User: The target is cellulose synthase from Vibrio.

Target sequence: MALKPTIYKFRVSLTDLNRDYFDNFQLTVAQHPSETLTRLAARLIAFCHSAEPDLQFTKGLSSIEEPDIWTRSLTDDIEHWIEVGEPDSERIKKASRLSKKLSIYSFNTKSDAWWKQQSTAISRYANRVYQLDNEGVEAFAALMTRTMDVSVMLTGSDFYIEASGESVQVSMSTLFDSSDA

Starting binder sequence: MSVEEMYERAKKIYAEEFGLRLEKKGDNKYVVSYEFEGERRELTFRRSDVRMLLRLAQFMKRARGDKTDEEQRAEFINQLERVARLLEMAEASQ

The two are predicted to dock like this:
């Protein structure tokens, strides 16, 4: 019998000043037993950064043919494939064949080493690669509760997050943008 | 659209949809004032925030659904107060 995921429920108020995009999301997100709270936090941050009406979390860690987050067309074509973490280039190559747009949100302390090793190969296939500030993501992860209201404001390359009566800042860098090529 | 046009549109929505007063008090000072939970409250914004003040109000009006005036007002005030706190945090980090 497989271990059960832990279910988190978020009411997210999003204020994205970079896109003039405002929305409220009621999200039910499964945390796999092997998934850290830091990764769960990174998934939510990535969701907010890429937010659009049809964006959805997948089951995450349990499927090699699914991203962490995606949008799909009415015919189930994958419009946007979003990875959270530090995937190897072989996974990204396969993902690029299955999707029209591919983004990666790296967040772990190994992010710099990962990118140094993988950047040439990944840049052939990914459209956007981002690096989230690990300390910031860990600070947000520390606020996680099973049910919570979260306010997220994006301006510049920073996320300003209020949850559980606390405020945290998460910075983001763009490691690769295919439109710059 | 100019900041002045955005302000005038926002002022109308704040009053008509949410029962809040938005006033320009100076070149770089825009104040939202209201009574809530038995208290008189004010939030102060800069000229650079006027676009956000308008767009948030437009979004909340569009997203109203079947909320009562009281529910709509309370939700808007709570959201506006949260955004104000985050703007202060962003300014402090600059």

All structures and binding outcomes here are predictions, and none comes from a measurement.

What does the binder mutation R40S do?

Expert: It is predicted to be harmless. Arg40 sits on the binder's third strand, where neither it nor serine makes lasting contact with the target. The starting design remains the running best.

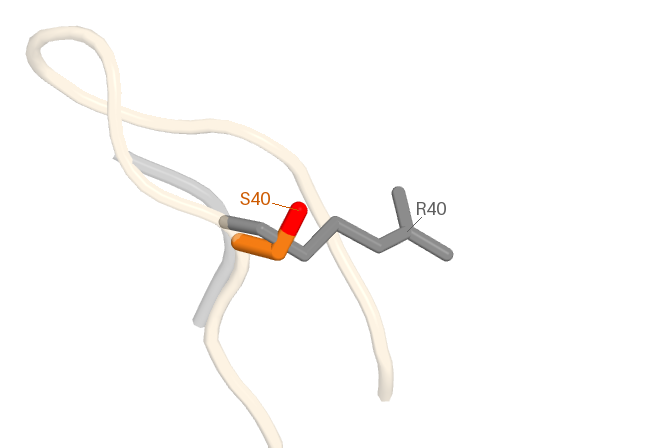
R40S, with the old side chain gray and the new one orange; target residues, blue in close-ups, are too distant to appear. Each close-up shows one of several predicted models, with close polar atoms joined by dashes; a bond that most other predictions lack is treated as absent in the text.

User: What about R82K?

Expert: This variant is predicted to bind more weakly. On the binder's third helix, arginine and lysine both rest against target Ser151, and both carry a positive charge, so the contacts do not explain the loss.

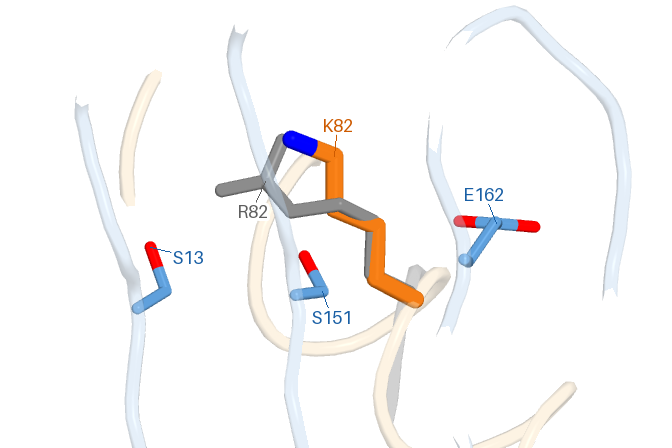
R82K beside target Ser13, Ser151 and Glu162.

User: And L87I?

Expert: The calculation disfavors it. Isoleucine keeps leucine's contact with target Met153, but elsewhere binder Phe59 loses touch with target Asn24. Branching closer to the backbone may alter how the third helix sits.

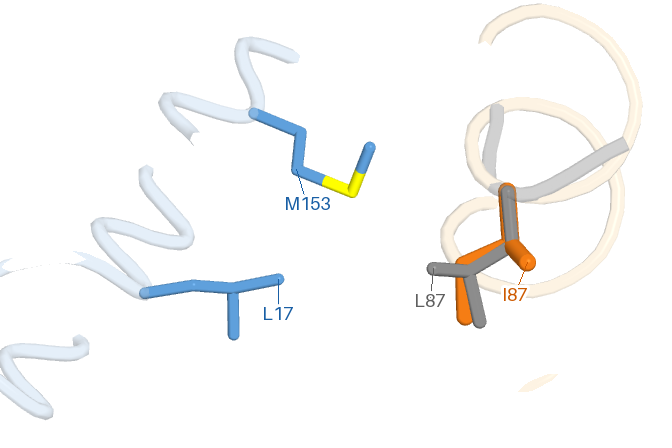
L87I near target Leu17 and Met153.

User: How does L86Y fare?

Expert: It is expected to make little difference, and is not kept. Leu86, on the binder's third helix, nestles among target Ser151, Met153, Tyr160 and Ile161. Tyrosine retains only Met153 and Tyr160, and the binder shifts. Its second helix gains contacts with target Asp20 and a hydrogen bond to the backbone of target Arg19, while contacts with target Ser13, Leu17 and Ser151 are lost. These gains and losses may cancel.

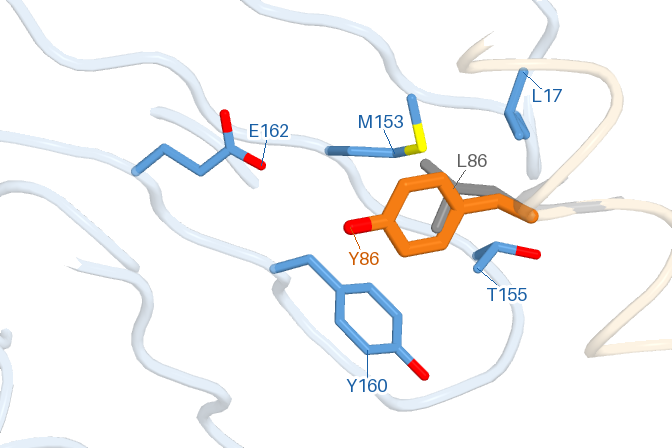
L86Y, with the old binder laid onto the new pose, near target Met153, Tyr160 and Glu162.

User: What happens with L86F?

Expert: That mutation is expected to hurt. Phenylalanine keeps most of leucine's partners, trading target Ile161 for Glu162. Binder Arg55 gains contact with target Asp20, but binder Phe59, Leu87 and Met89 lose target Asn24, Met153 and Ser167, respectively. The ring may unsettle the interface without the compensating shift seen with tyrosine.

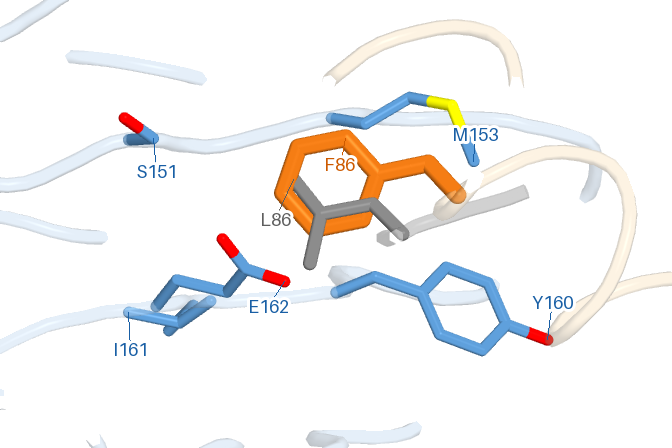
L86F among target Ser151, Met153, Tyr160, Ile161 and Glu162.

User: What does R55P do?

Expert: It is predicted to be very harmful. Proline touches target Phe22, as arginine does, but lacks a backbone amide hydrogen and probably distorts the binder's second helix. Binder Arg51 gains a hydrogen bond to the backbone of target Leu17, but binder Arg51, Met52 and Arg82 lose their packing against target Asp20, Phe22 and Ser151, respectively.

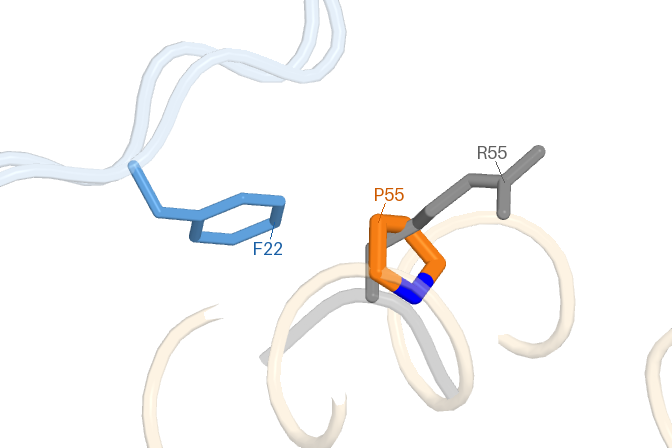
R55P beside target Phe22.

User: And L86E?

Expert: The calculation strongly disfavors it. The binder can no longer be placed reliably, so its new contacts are unknown. A likely cause is the cost of burying a negative charge where leucine meets target Met153 and Tyr160, close to the target's acidic Glu162.

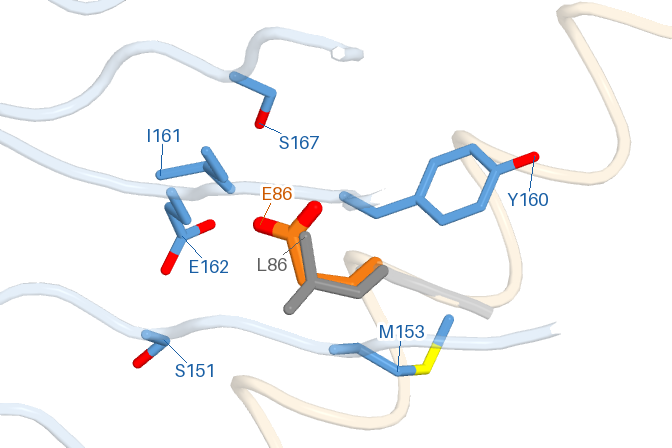
L86E laid onto the earlier design's pose, near target Met153, Tyr160 and Glu162.

User: How about R55M?

Expert: Weaker binding is predicted. Methionine preserves arginine's contact with target Phe22 and also reaches target Asp20. A nonpolar group may be a poor neighbor for that carboxylate, though the contacts give no firm explanation.

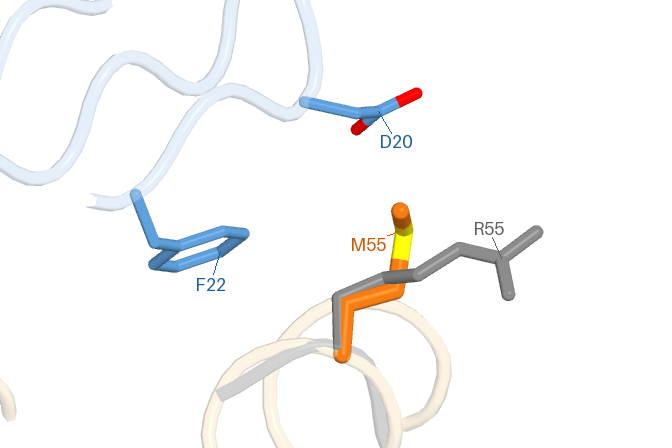
R55M beside target Asp20 and Phe22.

User: What comes of V83N?

Expert: It is expected to help greatly, and this variant becomes the running best. Val83, on the binder's third helix, only grazes target Thr15. Asparagine forms a hydrogen bond with Thr15 and lies against target Met153. Its amide probably gives the threonine a polar partner that valine cannot supply.

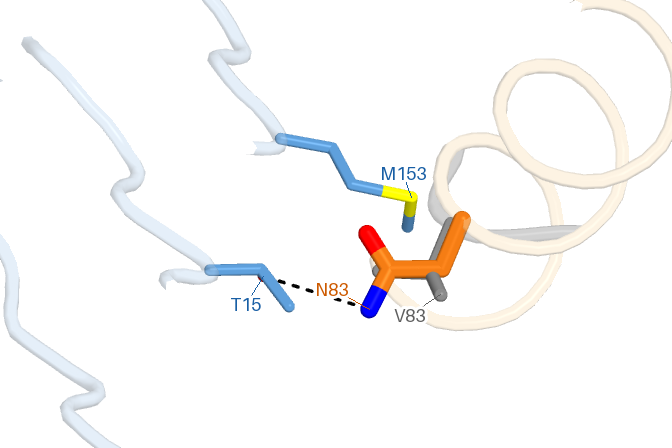
V83N beside target Thr15 and Met153.

User: With Asn83 carried forward, what does L56F do?

Expert: The predicted effect is neutral, so leucine stays. Either side chain reaches from the binder's second helix to target Phe22, and the larger ring finds no additional partner.

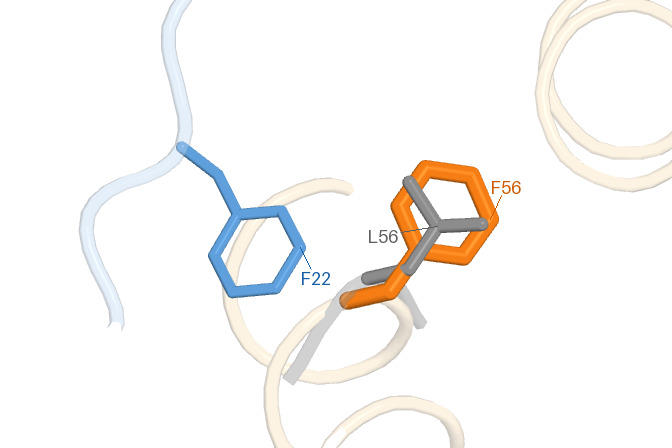
L56F beside target Phe22.

User: How does R82K fare on this running best?

Expert: Here it is predicted to be harmless, though it is not adopted. Binder Arg82 now forms a hydrogen bond with target Ser151, whereas lysine only brushes target Ser151 and Glu162. The contacts leave it unclear why the mutation is now tolerated; perhaps neighboring binder Asn83 holds the helix well enough that position 82 matters less.

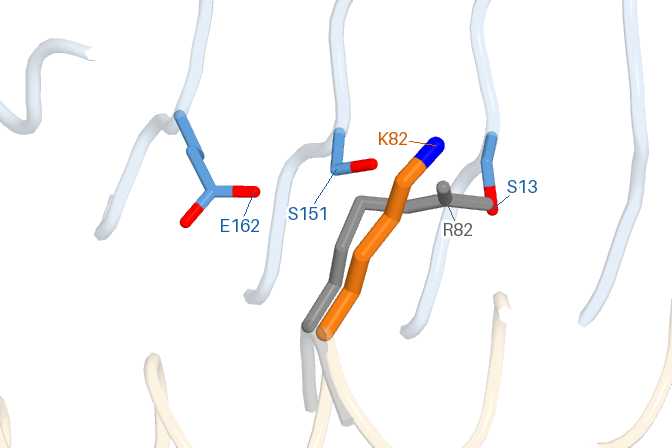
R82K near target Ser13, Ser151 and Glu162.

User: And R51H?

Expert: Binding is expected to stay about the same, and arginine is retained. Its salt bridge from the binder's second helix to target Asp20 gives way to a hydrogen bond from histidine, suggesting that either polar partner can serve.

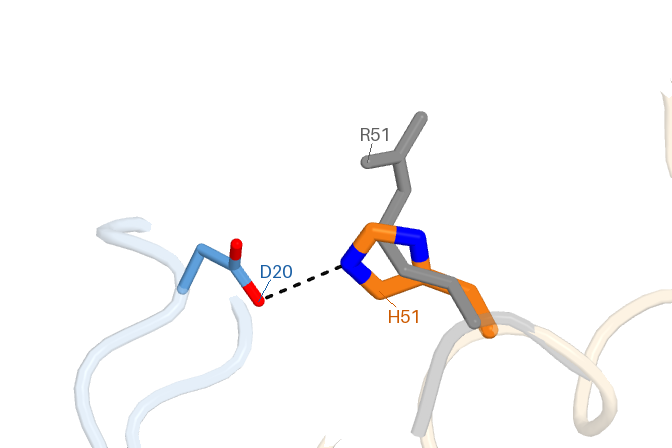
R51H beside target Asp20.

User: What happens with R55G?

Expert: The calculation favors it, and Gly55 joins Asn83 in the running best. Arginine leans on target Phe22, while glycine hardly reaches it, so the contacts do not account for the gain. Removing a long side chain may ease crowding, which methionine would not do, without imposing proline's backbone constraint. Those two trials lack Asn83, however, so the comparison is imperfect.

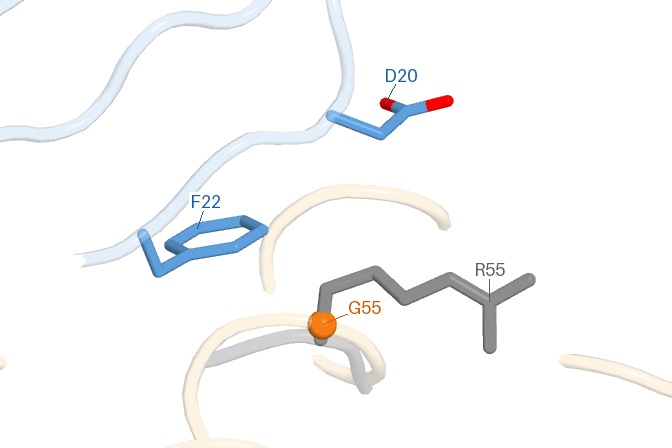
R55G near target Asp20 and Phe22.

User: What about L86V?

Expert: This variant is predicted to bind much more weakly. Valine still meets target Met153 and Tyr160 but gives up Ser151 and Ile161. Binder Asn83 also loses its hydrogen bond to target Thr15, and binder Met89 parts from target Val168 and Gln169. Valine seems too short to fill leucine's place and keep the helix seated.

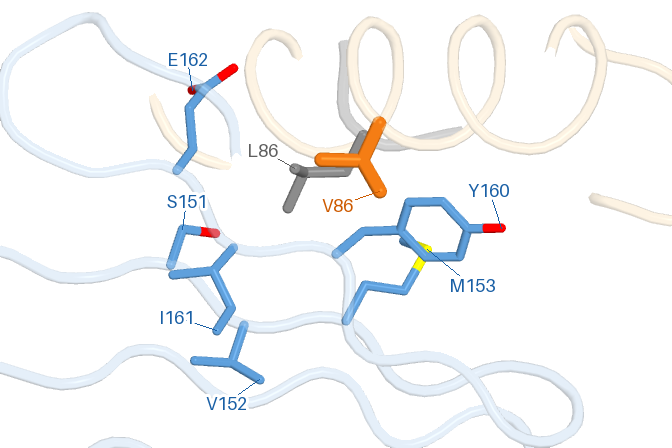
L86V among target Ser151, Met153, Tyr160 and Ile161.

User: How does L56Y do?

Expert: It is expected neither to help nor to hurt, leaving the running best unchanged. Tyrosine rests on target Phe22 just as leucine does. Binder Gln79 adds contacts with target Ser13 and Ser151, and binder Arg82 with target Glu162, but these bring no computed advantage.

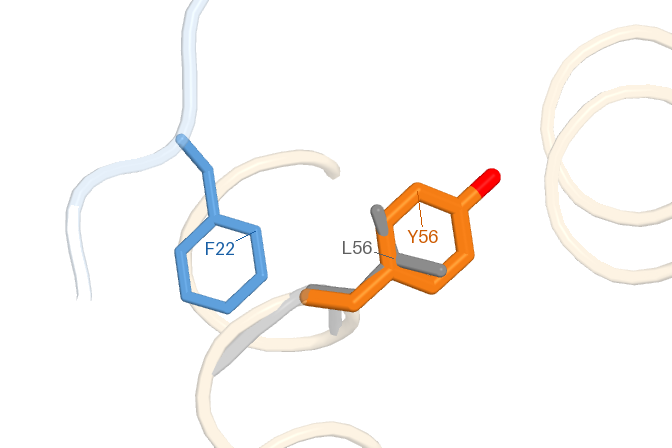
L56Y beside target Phe22.

User: And N83L?

Expert: That mutation is predicted to be harmful. Leucine touches target Thr15 and Met153 but cannot make asparagine's hydrogen bond. Binder Gln79 also loses its hydrogen bond to target Ser13, although binder Arg82 gains a salt bridge to target Glu162. Since both valine and leucine trail asparagine, this site appears to reward polar pairing beyond simply filling space.

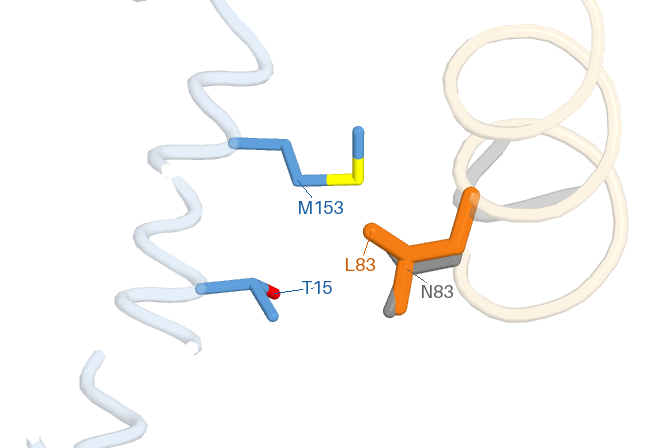
N83L beside target Thr15 and Met153.

User: Which design is best overall, and what does this target want from a binder?

Expert: The best design carries V83N and R55G. It is predicted to bind far more tightly than the start, and its interface is modelled with confidence.

Final binder sequence: MSVEEMYERAKKIYAEEFGLRLEKKGDNKYVVSYEFEGERRELTFRRSDVRMLLGLAQFMKRARGDKTDEEQRAEFINQLERNARLLEMAEASQ

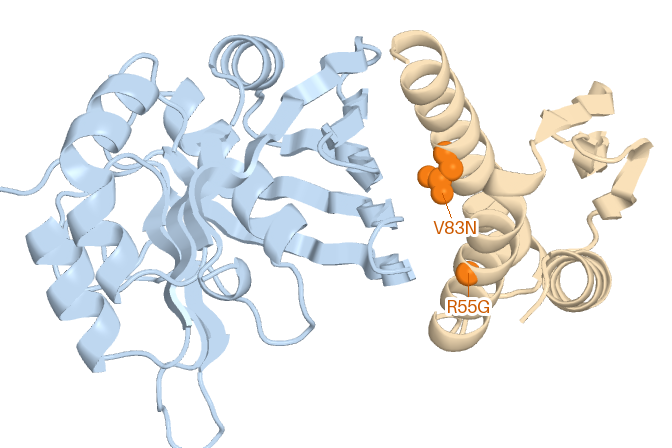
The whole final complex, with the target pale blue, the binder pale orange and the changes from the start, R55G and V83N, as orange spheres.

The predictions favor two binder helices lying across the target's strands. On the third helix, they favor a leucine-sized hydrophobic side chain at 86, fitted among target Ser151, Met153, Tyr160 and Ile161, and asparagine at 83 to form a hydrogen bond with target Thr15. Leucine is preferred to isoleucine at 87, against target Met153. Arginine is the safer choice at 82, since lysine is tolerated only with Asn83 present.

On the binder's second helix, the predictions accept arginine or histidine at 51 as a partner for target Asp20, and leucine or an aromatic ring at 56 against target Phe22. Glycine does best of the residues tried at 55.

Binder Met52 and Phe59 also cover target Phe22, and binder Met89, Ala90 and Ser93 gather around target Tyr160. Binder Gln79 and Arg85 make polar links to target Ser13 and Glu162, respectively. No trial varies these positions, so their preferences remain open.

The predictions argue most strongly against proline at binder position 55 and glutamate or valine at 86. They also disfavor methionine at 55, phenylalanine at 86, and valine or leucine in place of the polar amide at 83.